# Nanobody variants against a ChrB N-terminal domain-containing protein

The target was a ChrB N-terminal domain-containing protein from Actinomycetes.

Target sequence: MWRELRRAGATLLGQGVWAVPDAPVFADGIARTEELAERGDGEVTVLAASGRNESDAARLEALFTAERSEEWAEFISDCANFDAEIDKEIRIAKFTIAELEEEEHSLERLRRWHRELTARDVFGAPEVTEANQQLKHCIERLAGYTERVFTALHQL

Starting nanobody, numbered sequentially along the chain: QVQLQESGGGLVQPGSSLRLSCAASGFDFDNDVMAWVRQAPGKGPEWVSSIDTSGSVSWYATSVKGRFSISRDNPSKTLYLQMNSLRPEDSAVYYCAKIAITSRGGDYDYRGQGTQVTVSS

Co-folded model of the target and the binder:
């Protein structure tokens, strides 16, 4: 059960208590958690709550956003890996349709992951700007690699 | 064949330090981003840290930032994780990983057998 809460982006407050922003993007994760409880994988109670004042609300938002910052850091490191894979394929002159398709799949996974992180990051983590720049860079790298693949195939 | 062999784990008390090592072979280690991932009993894999190909840029999970330090030695094809100020919540099997772009948030395709780190009072 707590794995589903973590996967949904909920923040652990302690002792089995989790918090998530009241936004539609989290609804499926809450529903999956409730389904697990109905199947006998524990009990869950869902409450609507808010901070009693602006300071308490800001603390909860900061805890949530810090977890998004970690997810963005992991995403950015995977963008670096994509860039390194493109460098490697160019260095060894591996210009094939099969490799192009692999890199296209990899970029689509990065694009999907970026959309998911963006949807969760309801308060705006500072890493978003760098993440957007890195994804844009990956898109440009694939476009350049694509051109080199078709140039190589034309010369056959 | 990608091969990764982790070592350096153990049973330690809170506040202790450990240094993990990972011997890599069978791939172009120098040109791959490397990562440490950990898995506690009953939990899914958790990303800990990544390091770029040259070792000049590294990324950390919030829970370990400031306490853990990732490094690599490309001549010896070895990845390291220096873990300081260890806490009970750091207890896990630690895996060295070659990041697969098909991974999504802690799902890694290439890893070794892992090394157990247990922090208990």
């Amino acid at each position: 059960m707590w794995r589903e809460l973590r996967r949904a982006g909920a923040t652990l407050l302690g002792q089995g208590v989790w918090a998530v922003p009241d936004a539609p993007v989290f609804a499926d994760g809450i529903a999956r958690t409730e389904e697990l409880a109905e199947r006998g994988d524990g009990e869950v109670t869902v409450l609507a709550a808010s901070g009693r004042n602006e300071s308490d609300a800001a603390r909860l938002e900061a805890l949530f956003t810090a977890e998004r910052s970690e997810e963005w850091a992991e995403f950015i490191s995977d963008c670096a890996n994509f860039d390194a894979e493109i460098d490697k394929e160019i260095r060894i002159a591996k210009f094939t349709i099969a490799e192009l398709e692999e890199e296209e799949h990899s970029l689509e996974r990065l694009r999907r992951w970026h959309r998911e992180l963006t949807a969760r990051d309801v308060f705006g983590a500072p890493e978003v700007t760098e993440a957007n720049q890195q994804l844009k860079h990956c898109i440009e790298r694939l476009a350049g690699y694509t051109e080199r693949v078709f140039t190589a195939l034309h010369q056959l | 064949q990608v091969q990764l062999q982790e070592s350096g784990g153990g049973l330690v008390q809170p506040g202790s330090s450990l240094r993990l090592s990972c011997a890599a072979s069978g791939f172009d280690f120098d040109n791959d981003v490397m990562a440490w991932v950990r898995q506690a009993p009953g939990k899914g894999p958790e990303w800990v840290s990544s390091i770029d190909t040259s070792g000049s840029v590294s990324w950390y999970a919030t829970s370990v930032k400031g306490r853990f330090s990732i490094s690599r030695d490309n001549p010896s094809k070895t990845l390291y994780l220096q873990m300081n100020s260890l806490r009970p919540e750091d207890s896990a099997v630690y895996y060295c990983a070659k990041i697969a772009i098909t991974s999504r948030g802690g799902d890694y395709d290439y890893r070794g057998q892992g090394t157990q780190v247990t922090v208990s009072s």

All structures and effects on binding here were computational predictions, and none was measured.

## Asn31→Asp and Ile101→Val

The Asn31→Asp, Ile101→Val variant was predicted to bind better than the starting design. In the binder's CDR1 loop, Asn31 had only grazed the target, whereas Asp31 rested against target Lys88 and formed a salt bridge with target Arg91. A negative charge plausibly suited this basic patch, although binder Asp32 lost its bridge to Lys88.

In CDR3, Ile101 had contacted target Asn81, Phe82, Glu85 and Ser106, while the smaller valine met Ser106 and Arg109. Neither swap could be credited alone, and both were carried forward.

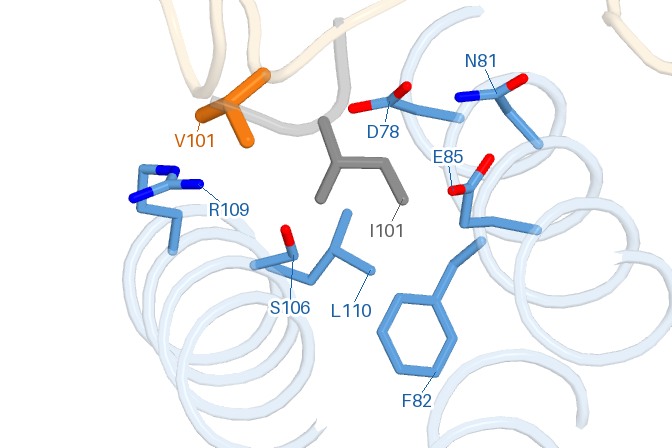
Ile101→Val near target Asn81, Phe82, Ser106 and Arg109, with the old side chain gray, the new one orange and target residues blue. The close-ups each come from a single predicted structure, whose polar contacts are dashed; the text follows the consensus of the predictions, so the two can differ.

## Trp59→Asn

The binder bearing Trp59→Asn was predicted to stick far worse than the best design so far. Trp59, in CDR2, had lain across Ile76, Ser77 and Ala80 on a target helix. The variant could not be placed reliably, perhaps because a small polar amide could not cover that largely nonpolar surface.

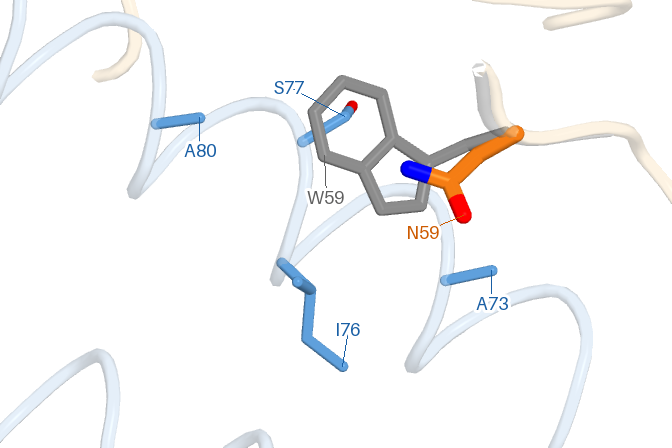
Trp59→Asn laid onto the earlier pose, beside target Ile76, Ser77 and Ala80.

## Ile99→Leu

Calculations indicated that Ile99→Leu disfavored complex formation. Ile99, in CDR3, had both packed against target Asn81 and made a backbone hydrogen bond with it, whereas leucine hardly reached it. The two side chains are isomers, so the position of the branch probably mattered more than size.

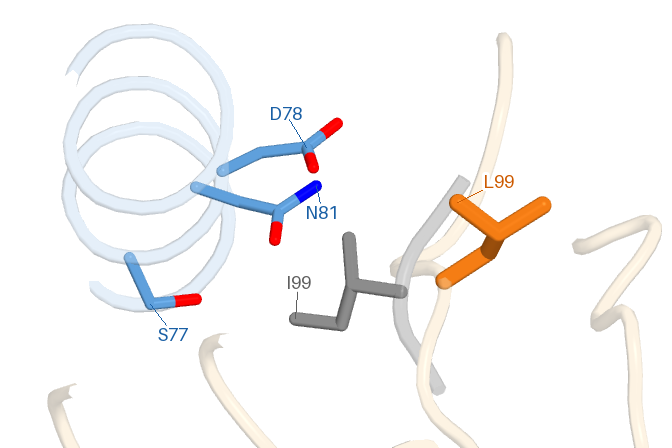
Ile99→Leu beside target Ser77, Asp78 and Asn81.

## Thr53→Gly and Thr102→Ser

In the model, Thr53→Gly with Thr102→Ser seemed to hurt binding badly. Thr53 in CDR2 had only brushed target Ala84, and Thr102 in CDR3 had no consistent partner, yet the variant had no dependable bound arrangement. These sparse contacts did not explain the loss.

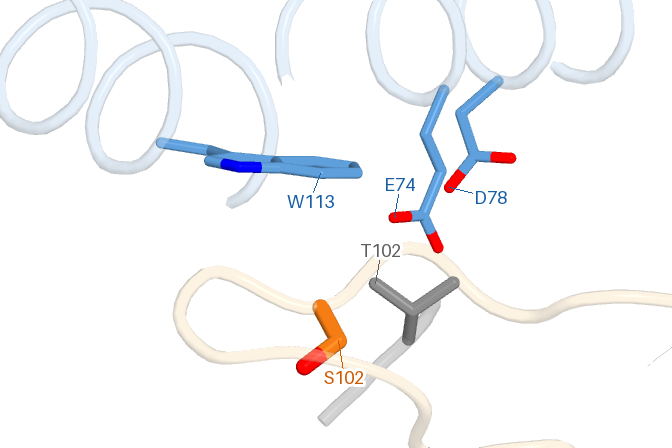
Thr102→Ser near target Glu74, Asp78 and Trp113.

## Thr53→Ile and Trp59→Gly

The prediction placed Thr53→Ile with Trp59→Gly far below the best design so far. Isoleucine added bulk near target Ala84, glycine removed the ring covering target Ile76, Ser77 and Ala80, and the binder's placement became uncertain. Losing the ring may have been enough, since replacing Trp59 alone had also been very costly.

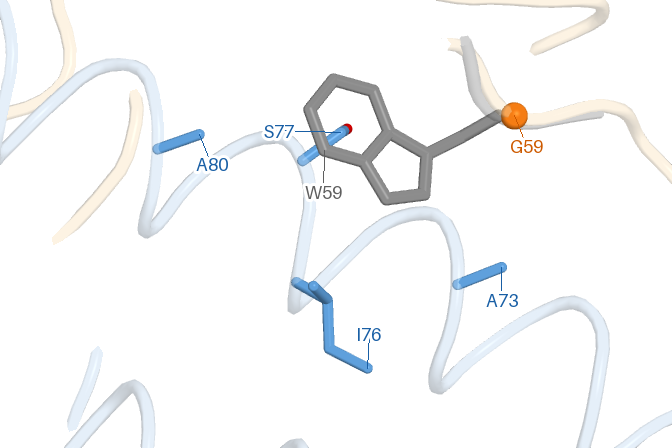
Trp59→Gly laid onto the earlier pose, beside target Ile76, Ser77 and Ala80.

## Lys98→Arg and Ile99→Ala

The Lys98→Arg, Ile99→Ala variant was expected to bind far worse, and no convincing complex emerged. Binder Lys98 had no regular partner at this stage, and arginine preserved its charge. Alanine removed most of the side chain resting on target Asn81, making it the likelier cause, though it was not tested alone.

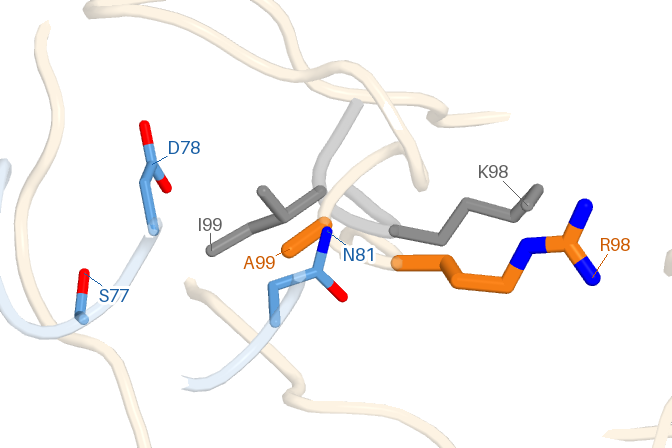
Lys98→Arg and Ile99→Ala near target Ser77, Asp78 and Asn81.

## Val33→Leu and Gly106→Asn

With Val33→Leu and Gly106→Asn, the binder was modelled as holding on far less well than the best design so far. Val33 in CDR1 had nestled against target Ala80 and Asn81, while Gly106 in CDR3 had made no lasting contact. Altered packing or reduced loop freedom could have been responsible, but the structure was too uncertain to tell.

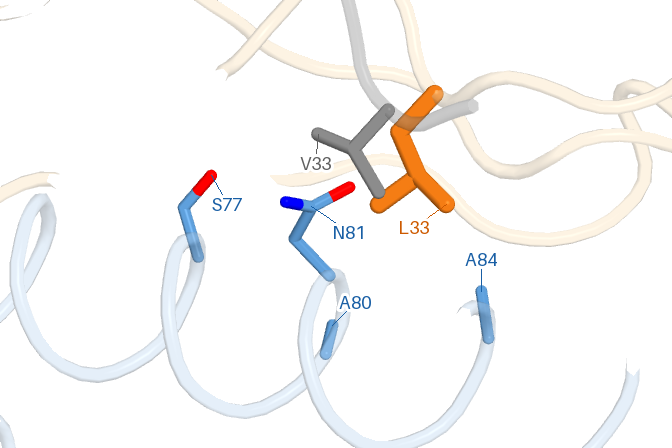
Val33→Leu beside target Ala80, Asn81 and Ala84.

## Ser50→Tyr and Arg104→Tyr

Calculations indicated that Ser50→Tyr with Arg104→Tyr strongly disfavored the complex. Ser50 in CDR2 had hydrogen-bonded to target Ser77, and Arg104 in CDR3 had sat near the like-charged target Arg120. No reliable pose resulted. A bulky ring in serine's place may have crowded the target helix, outweighing any relief of repulsion.

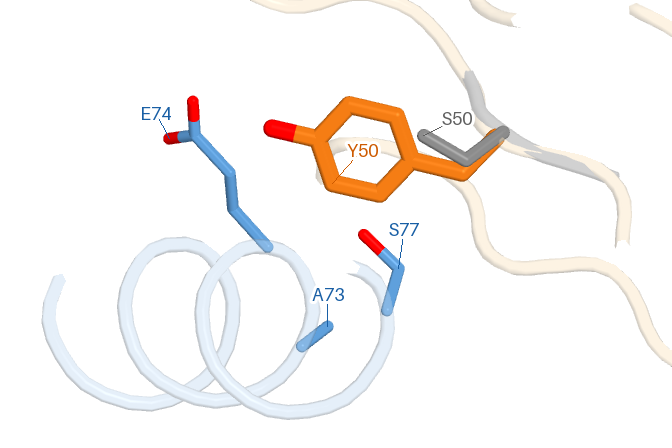
Ser50→Tyr laid onto the earlier pose, near target Ala73, Glu74 and Ser77.

## Val33→Gln

Val33→Gln alone seemed to hurt predicted binding severely, leaving the binding mode unresolved. Valine had offered target Ala80 and Asn81 a compact nonpolar surface. Glutamine's flexible, polar side chain was probably harder to bury there, because a buried amide needs hydrogen-bond partners to replace water.

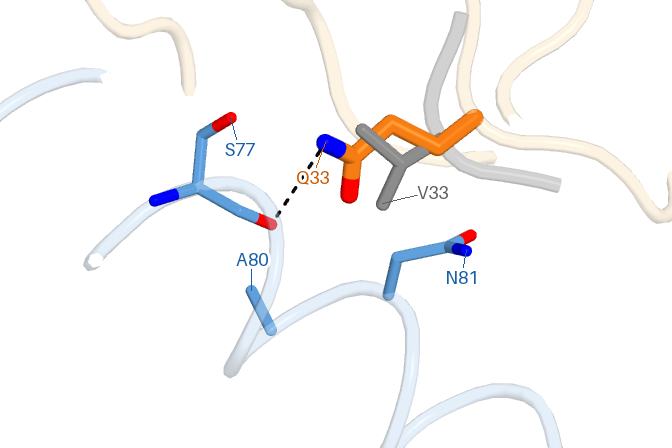
Val33→Gln beside target Ser77, Ala80 and Asn81.

## Val57→Arg and Thr102→Gly

The prediction placed Val57→Arg with Thr102→Gly above the best design so far. Neither old residue had engaged the target consistently. Arg57, in CDR2, now reached target Glu130 to form a salt bridge, which a short, neutral valine could not do. Gly102 lightly touched target Asp78 and Trp113, and binder Trp59 extended its packing to target Ala73. The new charge pair, a more pliable CDR3 or both may have helped. Both swaps were kept.

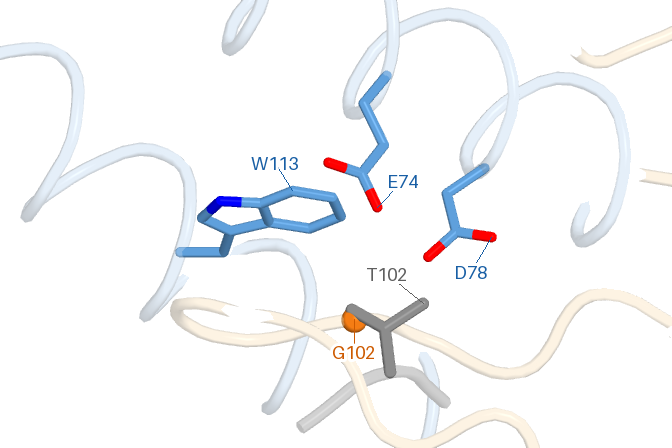
Thr102→Gly near target Glu74, Asp78 and Trp113.

## Val33→Ile and Gly102→Ser

The Val33→Ile, Gly102→Ser variant was predicted to bind far worse, with no trustworthy placement. Binder Val33 had packed against target Ala80 and Asn81, with a backbone hydrogen bond to the latter, while Gly102 had skimmed target Asp78 and Trp113. Each swap added only a little bulk. Ser102 had now appeared in two large losses, but always alongside another swap, so its role remained open.

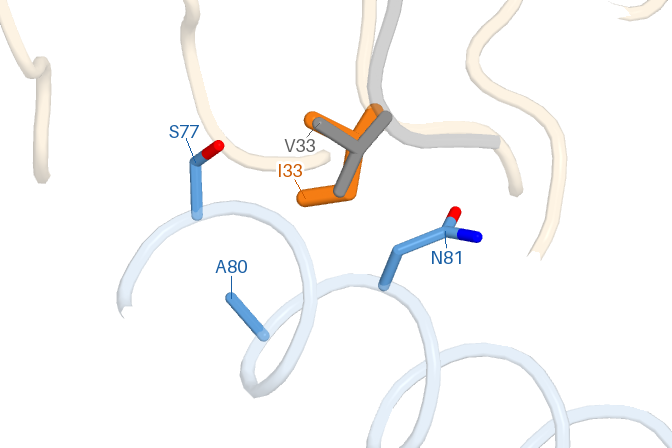
Val33→Ile beside target Ser77, Ala80 and Asn81.

## Val33→Phe

The binder bearing Val33→Phe was predicted to stick about as well as the best design so far, and the swap was not kept. The ring retained contact with target Ala80 and Asn81 and added Ala84. Hydrogen bonds appeared to target Glu70 and Glu74, but binder Asp28 and Asp31 lost salt bridges to target Lys88 and Arg91, respectively. These changes may have cancelled out. Tolerance of so large a ring argued against size alone explaining the earlier losses at position 33.

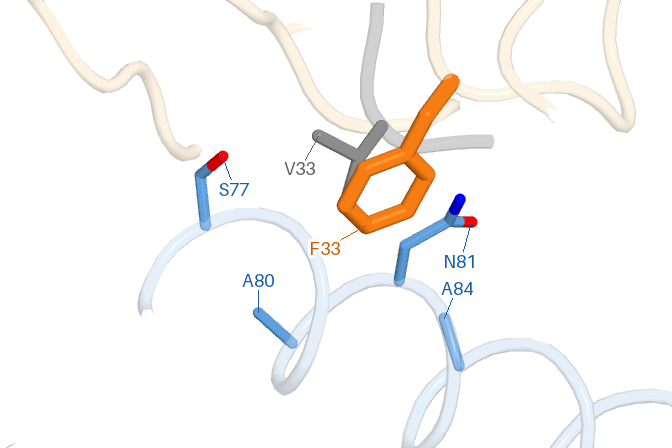
Val33→Phe beside target Ala80, Asn81 and Ala84.

## Asp31→Gly and Arg104→Ser

Calculations indicated that Asp31→Gly with Arg104→Ser was roughly neutral toward complex formation, and neither was retained. Gly31 gave up the salt bridge to target Arg91, but binder Asp28 switched to that partner and binder Asp32 took over target Lys88. Ser104 lost a bridge to target Glu116 while removing a positive charge near target Arg7 and Arg120. Each loss thus had a plausible compensation.

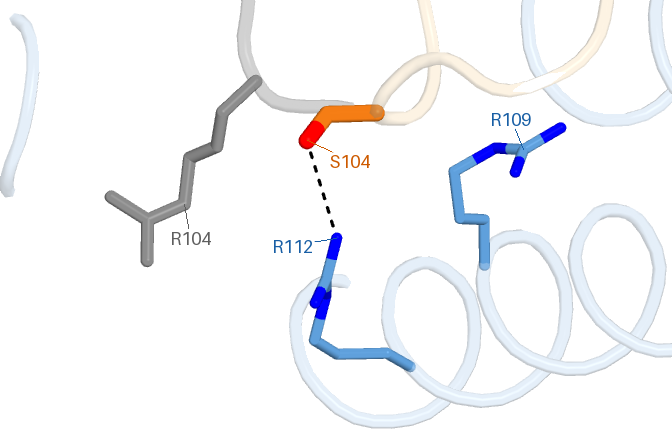
Arg104→Ser near target Arg109 and Arg112, with the old binder laid onto the new pose.

## Ser103→Gly

Ser103→Gly seemed to help binding in the model and was carried forward. This CDR3 position merely traded a faint contact with target Trp113 for one with target Asp78. Elsewhere, binder Lys98 gained a hydrogen bond to target Asn81, binder Thr62 settled against target Glu70, and binder Asp32 replaced Asp28 in bridging to target Lys88. Binder Val33 lost its backbone hydrogen bond, and binder Lys43 left target Trp2. The benefit was probably indirect, with glycine's backbone freedom letting the interface resettle.

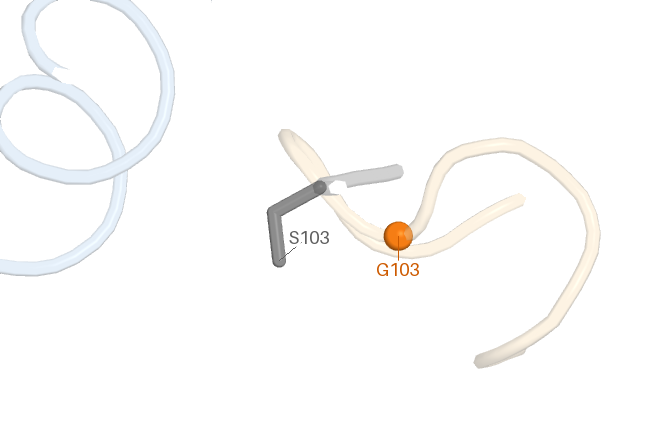
Ser103→Gly with the old binder laid onto the new pose and no target residue near enough to draw.

## Asp31→Trp and Val101→Tyr

The prediction put Asp31→Trp with Val101→Tyr far below the best design so far. Trp31 lay against target Asp87, Lys88 and Arg91 but could not keep the salt bridge. Val101 had by now fitted among target Asn81, Phe82, Ser106 and Leu110, with a backbone hydrogen bond to target Arg109. Tyr101 held no steady contact, suggesting that its ring did not fit this recess. Binder Lys98 also lost its links to target Asn81 and Glu85, and gains elsewhere evidently did not compensate.

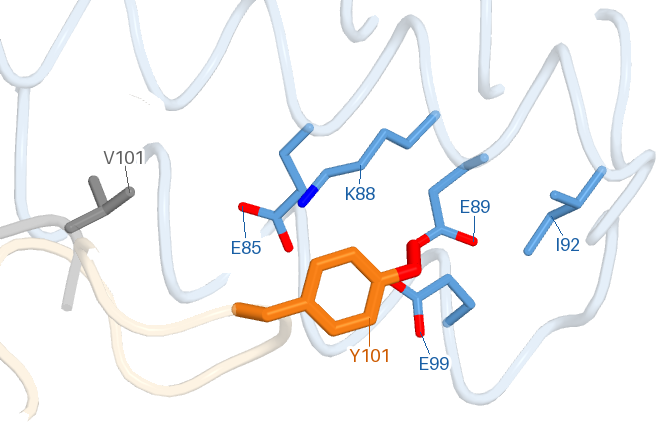
Val101→Tyr near target Glu85, Lys88, Glu89 and Ile92, with the old binder laid onto the new pose.

## Val101→Trp

The Val101→Trp variant was expected to bind worse than the best design so far. Tryptophan leaned on target Ser106 and Arg109 but lost valine's backbone hydrogen bond and its packing with target Asn81, Phe82 and Leu110. Binder Lys98 again lost its partners, although binder Trp59 and Ile99 gained packing. This single swap supported the idea that the recess preferred a compact side chain.

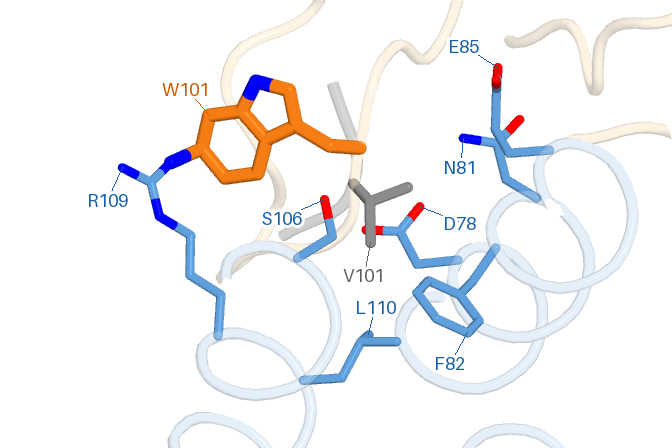
Val101→Trp among target Asn81, Phe82, Ser106, Arg109 and Leu110.

## Val101→Asp and Arg104→Tyr

The binder bearing Val101→Asp and Arg104→Tyr was predicted to stick less well than the best design so far. Asp101 kept the backbone hydrogen bond to target Arg109, but lost valine's nonpolar packing and brought a negative charge beside target Glu85. Tyr104 stayed against target Trp113 and exchanged the salt bridge with target Glu116 for a hydrogen bond. Asp101 looked the likelier liability, though the swaps were not separated.

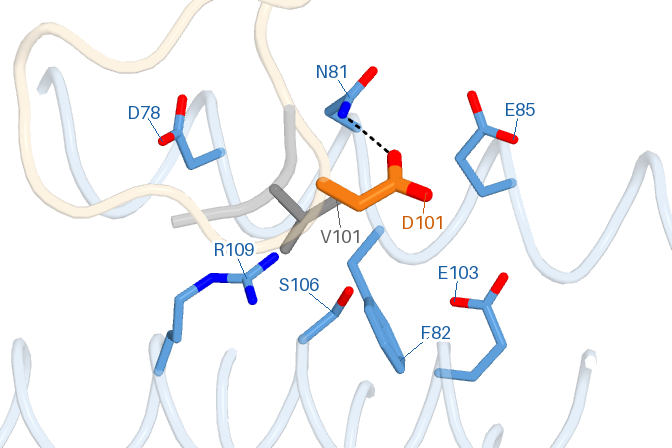
Val101→Asp among target Asn81, Phe82, Glu85, Ser106 and Arg109.

## The final design and what the target wants

The best design overall combined Asn31→Asp, Val57→Arg, Ile101→Val, Thr102→Gly and Ser103→Gly. It was predicted to bind far better than the start, with a confidently modelled interface.

Final sequence: QVQLQESGGGLVQPGSSLRLSCAASGFDFDDDVMAWVRQAPGKGPEWVSSIDTSGSRSWYATSVKGRFSISRDNPSKTLYLQMNSLRPEDSAVYYCAKIAVGGRGGDYDYRGQGTQVTVSS

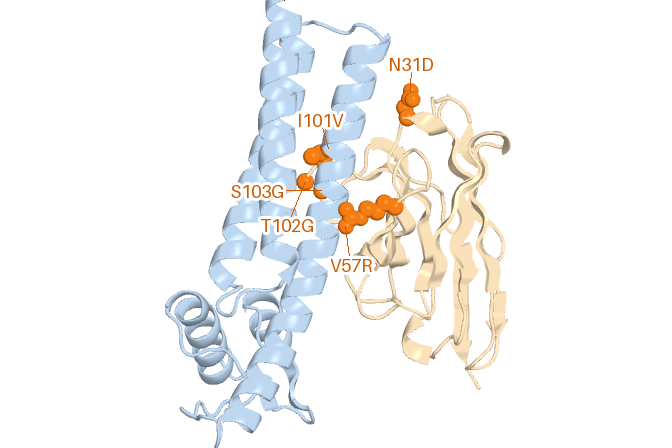
The final complex, with the target pale blue, the binder pale orange and side chains that differ from the start as orange spheres.

The predictions favored well-fitted nonpolar side chains at the center: binder Trp59 across target Ile76, Ser77 and Ala80, binder Ile99 against target Asn81, and a compact Val101 beside target Phe82 and Leu110. Binder position 33 accepted valine or phenylalanine.

Around this core, they favored complementary charges, with CDR1 aspartates facing target Lys88 and Arg91, binder Arg57 facing target Glu130, and binder Lys98 facing target Glu85. Some salt bridges appeared replaceable. In CDR3, glycine was favored at 103 and possibly at 102, which was introduced together with Arg57.

The clearest changes to avoid were removing the Trp59 ring, reshaping Ile99, and placing glutamine at 33 or a large aromatic at 101. Paired swaps also cautioned, less directly, against bulk at binder position 50 and a negative charge at 101.